# A minibinder at the adenylate kinase cleft

The target, adenylate kinase: MKRNLVLLGPPGAGKGTVAKRLAAEHGYLHLSTGDVLREEVAAGSELGRRAKSYMDAGELVPDELILAMVRERVAGKSGVLFDGFPRTLAQAQGLEGIAPVEAVIFLELGREEVIRRLSARRVCPRCGALYNLITQPPKEDARCDRCGAGLSQRDDDKPEVISRRFEVYMRDSTPLVDYYRERGILVRVDASRPPEEVYAQVVRALCDDRP

The starting binder, 94 residues long: MRREEIGLEKLLYAVLDEFFYNPRPVFRPPRGFRPRTFREIKYELYFLYYGSDFDDPDVAYEAKQYLLLMFRFLERRSPRRAREFVRIMLRLFR

This is the structural model for those sequences.
């Protein structure tokens, strides 16, 4: 299977679900750079102490420090799934010198489908249970299965908010998507399909020995 | 609240709106939030920035609530430190 992976896709495309399954079923190390930074700072490591001086001064932690921390965490690993990184073209280019990305899975989902999925979400304000009126509805309409409280829609799940998030995502991700497409490692997956079909597409692409 | 503090709050909401797409958030503290020193809160801002997949709307929503909670905690105790928090936030989330 391909070793170093990046997941991309608009809100609601299912990146988190795919990431969890890949980690559980195929042994990918799910790497969060924020957790890496927190651990290095807490441990008082050389890299953590250097990052801490920037943080104390209120400055950006240089990408080279973040990349050095990532390099240490991926050393000797058979497969890594990067989460929330890279976010910029510069970070993607720096990552190539540390841990070359072998596949970028782009979960494609259209604006109308994103709006439909996210606007159907509901949350229990009492216990935090999550529902989706389309894919995981409550047993009794508008009621939490766990505690019986009335369900609410989050403010950021209103269609106009979702549409703006989709637009910003598409605008901001284009340079990164183009970079990986030009390198021939971008794999497009139709995220409008049922979750099992989406996951099967991903696994097939990671086992395929063709680009 | 002084006029300077009101201006910082407007700036915070403008950044949150740009980054999290929610112009009028309902403020609710995350579970387990505890008062912290300014240094600890500043470090949490960095860990949040580097560790969050803001394309995930659940992550973005929780991050927004956490940022507002940290800002309000600082605002009540030290407007100077609240201004520094917003300045760092703007530097990170640009």
């Amino acid at each position: 299977m391909k070793r170093n992976l990046v997941l991309l896709g608009p809100p609601g495309a299912g990146k988190g679900t795919v990431a969890k399954r890949l980690a559980a079923e195929h042994g990918y190390l799910h790497l969060s750079t924020g957790d890496v930074l927190r651990e290095e700072v807490a441990a008082g490591s050389e890299l953590g102490r250097r990052a801490k001086s920037y943080m104390d001064a209120g400055e950006l932690v240089p990408d080279e420090l973040i990349l050095a921390m990532v390099r240490e965490r991926v050393a000797g690993k058979s497969g890594v799934l990067f989460d929330g990184f890279p976010r910029t073209l510069a970070q993607a280019q720096g990552l190539e010198g540390i841990a070359p990305v072998e596949a970028v899975i782009f979960l494609e989902l259209g604006r109308e489908e994103v709006i439909r999925r996210l606007s159907a979400r509901r949350v229990c304000p009492r216990c935090g249970a999550l529902y989706n009126l389309i894919t995981q509805p409550p047993k009794e309409d508008a009621r939490c299965d766990r505690c019986g409280a009335g369900l609410s829609q989050r403010d950021d799940d209103k269609p106009e908010v979702i549409s703006r998030r989709f637009e910003v995502y598409m605008r901001d991700s284009t340079p990164l998507v183009d970079y990986y497409r030009e390198r021939g490692i971008l794999v497009r997956v139709d995220a409008s399909r049922p979750p099992e079909e989406v996951y099967a597409q991903v696994v097939r692409a990671l086992c395929d020995d063709r680009p | 609240m002084r006029r300077e503090e009101i201006g910082l709050e407007k700036l915070l909401y403008a950044v949150l709106d740009e980054f999290f797409y929610n112009p009028r958030p309902v403020f609710r503290p995350p579970r387990g939030f505890r008062p912290r020193t300014f240094r600890e809160i500043k470090y949490e801002l960095y860990f949040l920035y580097y560790g969050s997949d803001f394309d995930d709307p659940d992550v973005a929503y929780e991050a927004k609530q956490y940022l507002l909670l940290m800002f309000r905690f600082l605002e009540r105790r030290s407007p100077r430190r609240a201004r520094e928090f917003v300045r760092i936030m703007l530097r990170l989330f640009r």

The binder's second helix lay against target L37, V41, M55 and V61. The following loop passed target R87, and the third helix faced target R121 and R154. Nothing was assayed; all structures and effects on binding were computed. Each mutant was compared with the working design, the best up to that point. Replaced positions are always the binder's.

## The second helix and its flanks

The first mutant had D to S at position 17, E to H at 44, Y to F at 49 and D to G at 58. D17 had no steady partner, E44 paired with target R38, Y49's backbone bonded to target R87, and D58 paired with target R121 and R154. The set was predicted to impair binding. F49 gained target L60, but the salt bridges vanished, perhaps a cost against this arginine-rich surface.

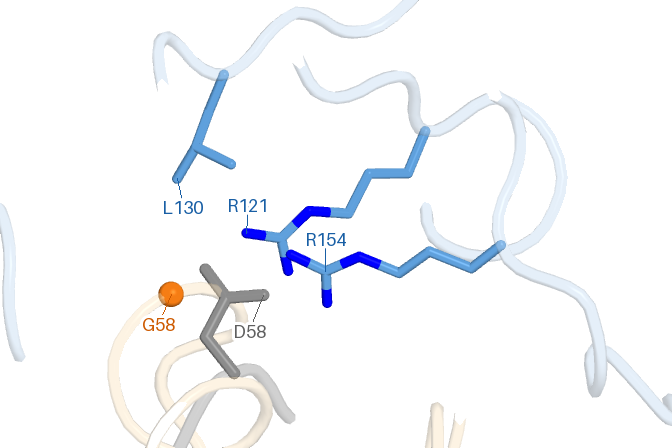
D to G at position 58 near target R121, L130 and R154, with the old side chain gray, the new orange and the target blue. These views use one predicted model apiece and draw its polar contacts as dashes; only those that persist from model to model count as bonds in the text.

Next came K to F at 42, Y to W at 49 and Y to W at 61. K42 had bonded to target D56's backbone, Y49 to target R87, and Y61 lay against target R154 and D156. Per the model, recognition suffered badly. W49 kept its bond, but F42 could not donate lysine's hydrogen bond and W61 lost target D156, both plausible costs.

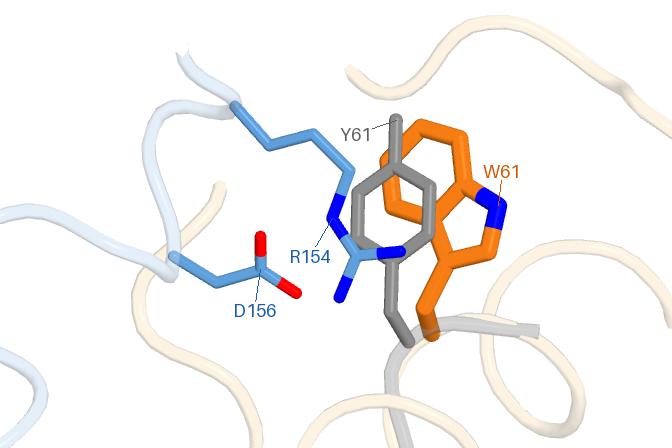
Y to W at position 61, with target R154 and D156.

Another mutant combined R to M at 39, F to Y at 47, S to H at 52 and D to E at 53. R39 had paired with target D56, F47 covered target L37, R38, V41 and M55, S52's backbone bonded to target R87, and D53 sat near the like-charged target D83. The predicted outlook was negative. Y47 and H52 kept their contacts and E53 reached target K15, so the salt bridge lost with M39 was one suspect.

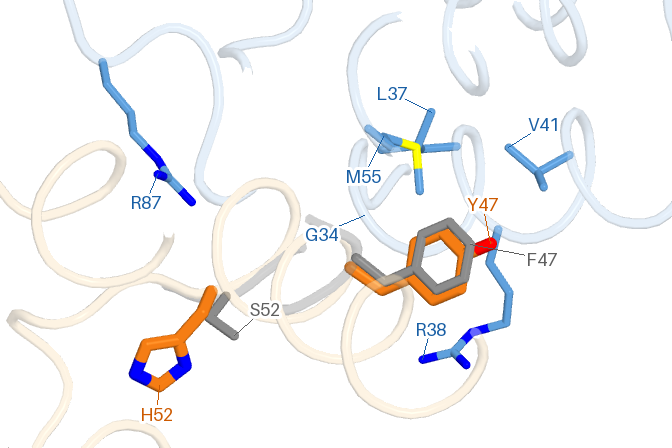
F to Y at position 47 and S to H at 52, with target L37, R38, V41, M55 and R87.

F to M at 20, Y to L at 21, R to K at 31 and K to P at 42 came together. F20 had grazed target R165, Y21 rested on target R164, R165 and V168, R31 was free, and K42 held target D56. According to the structural model, binding fell sharply. The binder shifted; M20 gained packing, but L21 and P42 had no steady partners. Proline may have distorted the second helix.

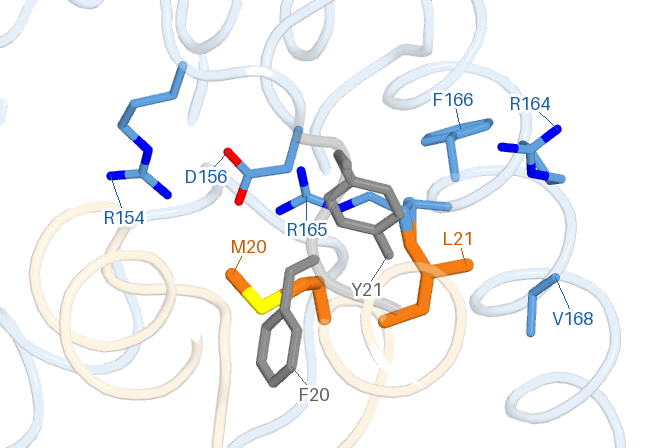
Y to L at position 21 and F to M at 20 near target R164, R165 and V168, with the old binder overlaid on the new pose.

## The loops and the arginine-rich wall

F to Y at 20 and D to Y at 56 changed residues that had only brushed target R165, alongside Y to W at 49, whose backbone held target R87. Relative to the working design, the modelled complex was strongly disfavored. Y20 gained contacts, but the binder moved and its D55 left target Y169. Both mutants with W49 fared badly, hinting at excess bulk.

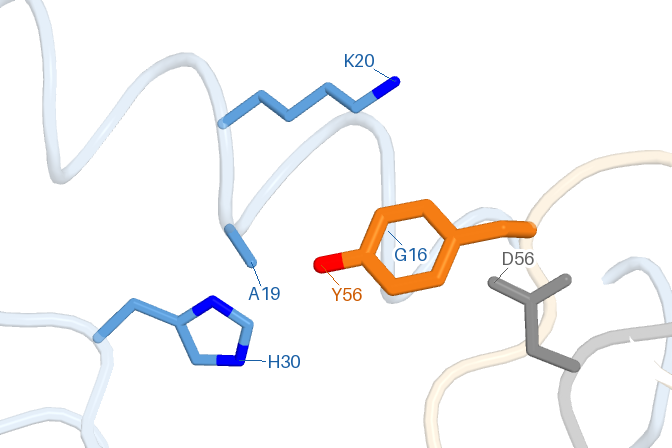
D to Y at position 56 with target G16, A19, K20 and H30, the old binder overlaid on the new pose.

The next mutant had Y to K at 21, Y to F at 49, D to E at 58 and R to E at 91. The old residues had met, respectively, the target's R164 helix, R87, the R121 and R154 pair, and G58's backbone. The predicted binding hardly changed. F49 added target L60, while the other replacements largely let go. Apparently those contacts, even D58's salt bridges, were dispensable or compensated here.

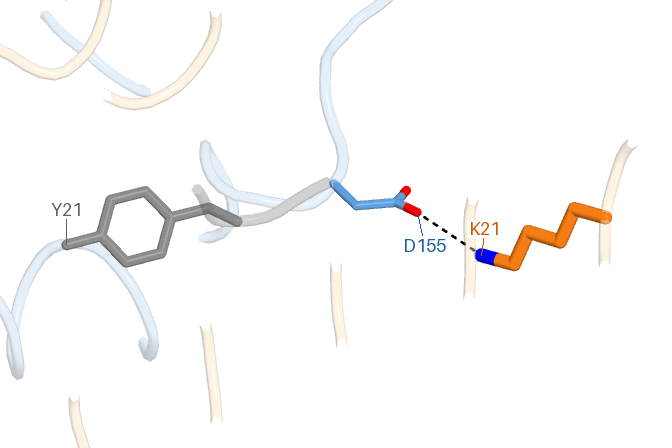
Y to K at position 21 with target D155, the old binder overlaid on the new pose.

D to L at 53, D to E at 58 and L to V at 92 replaced a neighbor of target D83, the partner of target R121 and R154, and a contact with target L60. Per the model, recognition was severely impaired. L53 packed on target R87 and V92 kept target L60, but the binder shifted and its S52 lost the bond to R87. Since E58 had been tolerated, suspicion fell on the other replacements.

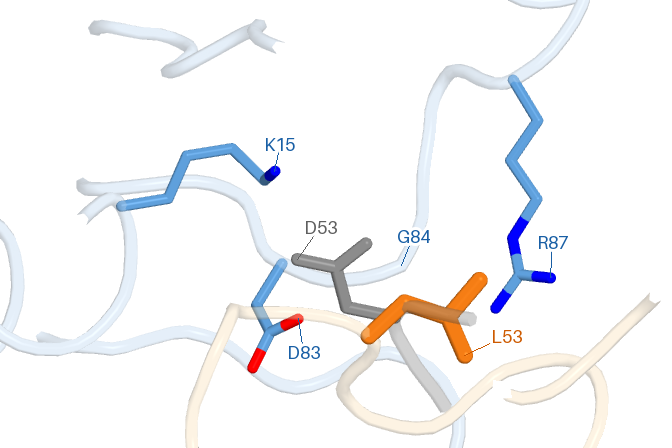
D to L at position 53, with target K15, D83, G84 and R87.

Then came F to V at 54, D to L at 56, R to E at 91 and L to Y at 92. The originals had touched target R87, R165 (faintly), G58 and L60, respectively. The computed outlook was strongly negative. No new side chain found a steady partner, and the binder moved, possibly because both its central loop and fourth helix lost support.

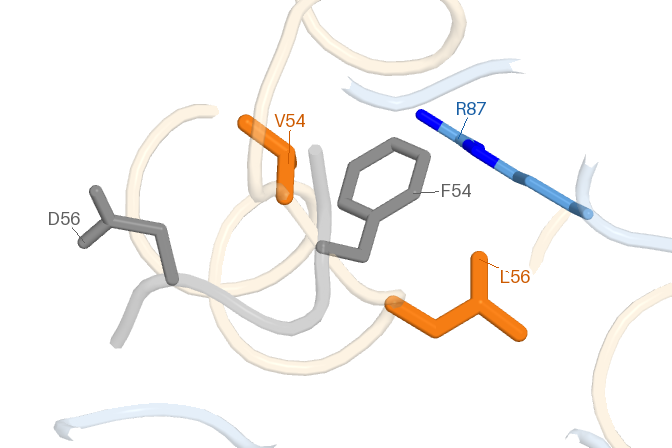
F to V at position 54 and D to L at 56, with target R87.

E to L at 18 and P to F at 25 changed residues without steady target contacts. According to the structural model, binding decreased. Neither replacement engaged, but the binder shifted, and its N22 and Y61 left target D156. Losing proline's rigidity might have acted indirectly.

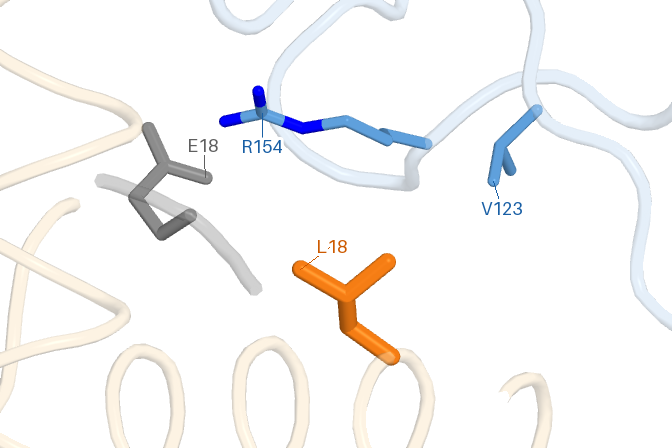
E to L at position 18 with target V123 and R154, the old binder overlaid on the new pose.

## The hydrophobic patch and its surroundings

V to R at 26 accompanied F to Y at 47. V26 had skimmed target D155, and F47 covered target L37, R38, V41 and M55. The pair was predicted to favor complex formation and entered the working design. R26 had no steady partner, and Y47 kept its packing except on target V41. The contacts did not explain the gain, and Y47 had also appeared in a losing mutant.

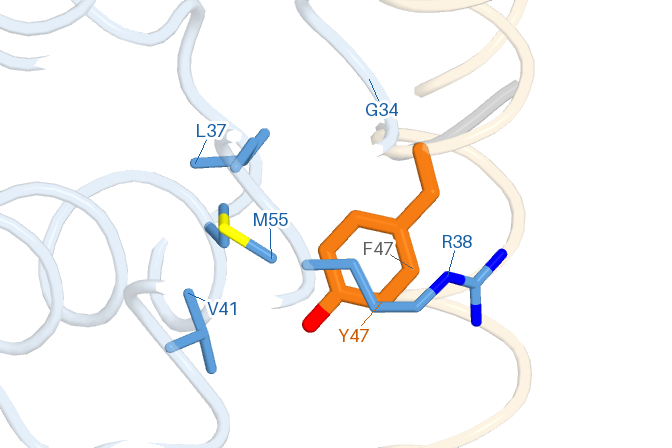
F to Y at position 47, with target G34, L37, R38, V41 and M55.

On that background came Y to G at 47, D to E at 55 and Y to F at 61. Y47 had covered the hydrophobic patch, D55 met target K15 and Y169, and Y61 touched target R154. Binding was predicted to weaken. E55 kept both partners, but G47 and F61 barely reached the target, suggesting that lost packing mattered. Glycine also tends to destabilize helices.

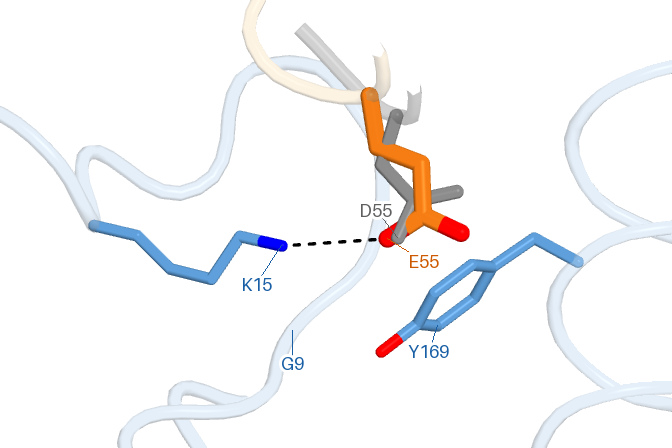
D to E at position 55, with target G9, K15 and Y169.

E to D at 44 shortened the partner of target R38, and A to D at 60 charged a residue that had grazed target R165. Per the model, recognition declined. D60 paired with target R154, but D44 lost its salt bridge, probably for lack of reach.

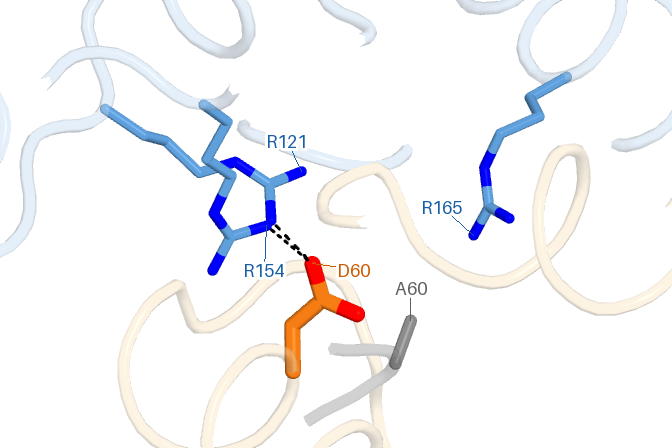
A to D at position 60, with target R121, R154 and R165.

L to V at 92 and R to E at 94 altered residues that had touched target L60, firmly and faintly, respectively. The predicted outlook was very poor. V92 still packed there and E94 withdrew, too little change to explain the drop. Valine's weaker helix preference may have contributed.

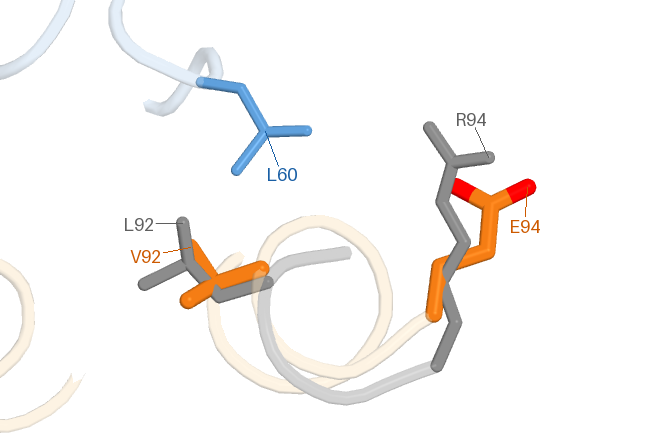
L to V at position 92 and R to E at 94, with target L60.

## Around target D156, D56 and R87

D to F at 17, Y to G at 21, N to V at 22 and K to R at 64 were tried together. D17 and K64 had been free, Y21 lay on the target's R164 helix, and N22 touched target D156. According to the structural model, binding increased, and all four were carried forward. G21 gave up its packing, but F17 settled on target R164, V22 stayed on target D156, and R64 formed a salt bridge with it. Binder R26 also bonded to target D155. These gains plausibly outweighed the lost ring.

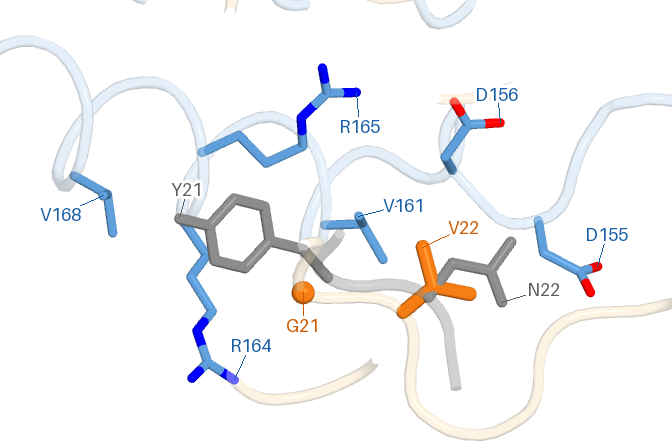
Y to G at position 21 and N to V at 22, with target D155, D156, V161, R164, R165 and V168.

Next were R to I at 39, Y to F at 43, D to E at 53 and F to K at 54. R39 and Y43 had bonded to target D56, D53 now paired with target K15, and F54 packed on target R87. Relative to the working design, the modelled complex was much less favorable. F43 kept its packing, but those polar bonds disappeared, and K54 brought positive charge near target arginines. Any of these could have hurt.

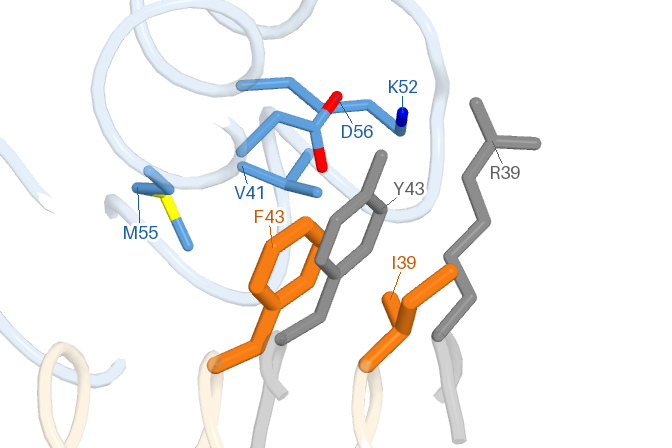
Y to F at position 43 and R to I at 39, with target V41, K52, M55 and D56.

Y to A at 49 came with E to L at 75 and L to R at 90. Only Y49 had engaged the target, through its backbone bond to R87. The set was predicted to improve binding and joined the working design. A49 kept that bond, suggesting the ring was unnecessary, while L75 and R90 stayed free. Binder Y61 regained target D156 and binder R91 packed on target L60, but no single replacement could be credited.

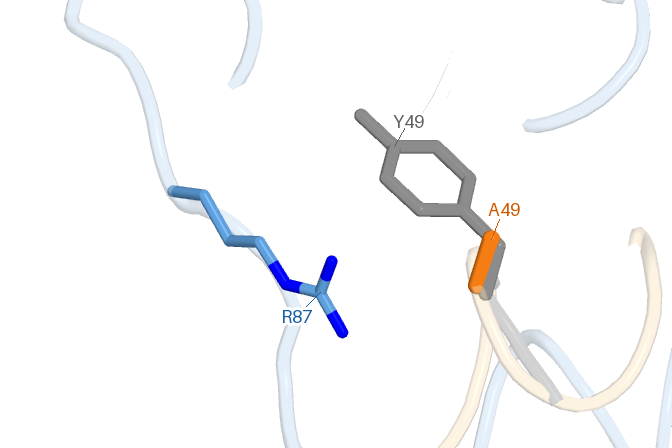
Y to A at position 49, with target R87.

F to A at 17 and Y to M at 61 removed rings from target R164 and from target R154 and D156, respectively. Per the model, recognition worsened. A17 lost contact, M61 kept only target R154, and binder V22 and R26 loosened from target D155. The rings may have steadied this flank.

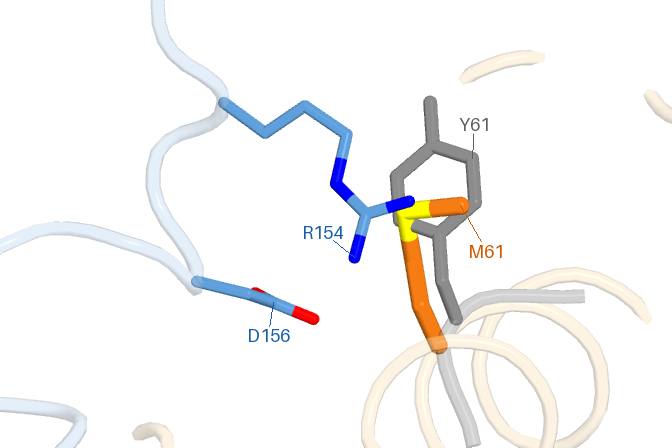
Y to M at position 61, with target R154 and D156.

A to D at 60 and L to Y at 92 changed residues that had only brushed target R165 and L60, respectively. The computed outlook was strongly negative. D60 paired with target R165, and Y92 packed on target L60 and bonded to target V61's backbone. Yet binder V22 left target D155 and D156, and binder S52 lost target R87. The new contacts may have displaced better ones.

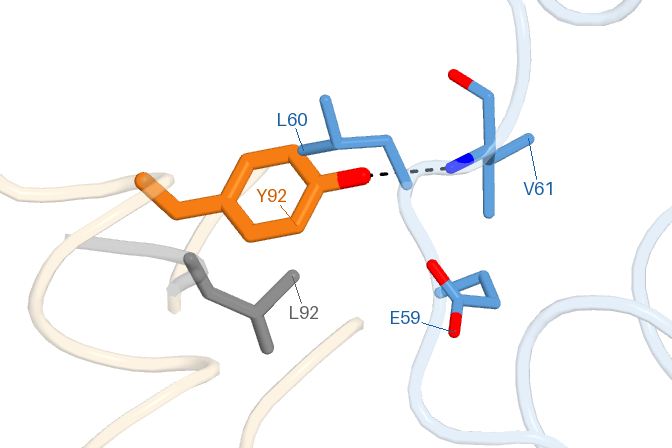
L to Y at position 92, with target E59, L60 and V61.

## What the target wanted

The best design overall: MRREEIGLEKLLYAVLFEFFGVPRPRFRPPRGFRPRTFREIKYELYYLAYGSDFDDPDVAYEARQYLLLMFRFLLRRSPRRAREFVRIMRRLFR

It carried F17, G21, V22, R26, Y47, A49, R64, L75 and R90. Its modelled interface was confident, and its predicted binding far better than the start's.

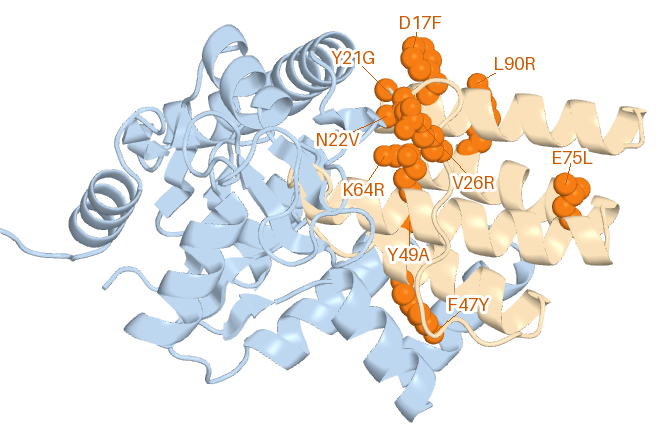
The final complex, with the target pale blue, the binder pale orange and side chains that differ from the start as orange spheres.

Because replacements came in groups, preferences at single positions remained inferences. The predictions favored aromatic residues at binder positions 43, 46, 47 and 50, over target L37, V41, M55 and V61, though 46 and 50 were never varied. Around them, binder R39, K42 and Y43's hydroxyl suited target D56, and the long acid E44 suited target R38.

Deeper in, they favored acids at binder 53 and 55 near target K15, with backbone bonds from 49 and 52 to target R87; alanine sufficed at 49. On the flank, they favored binder F17 on target R164, Y61 on target R154 and D156, and arginines at 26 and 64 for target D155 and D156.

The changes to avoid, on these predictions, were tryptophan at binder 49, aspartate at 60, bulky residues at 56, and the tested replacements of K42, F54, Y61 and L92. An added contact was no guarantee of better predicted binding, particularly when the binder shifted or established contacts gave way.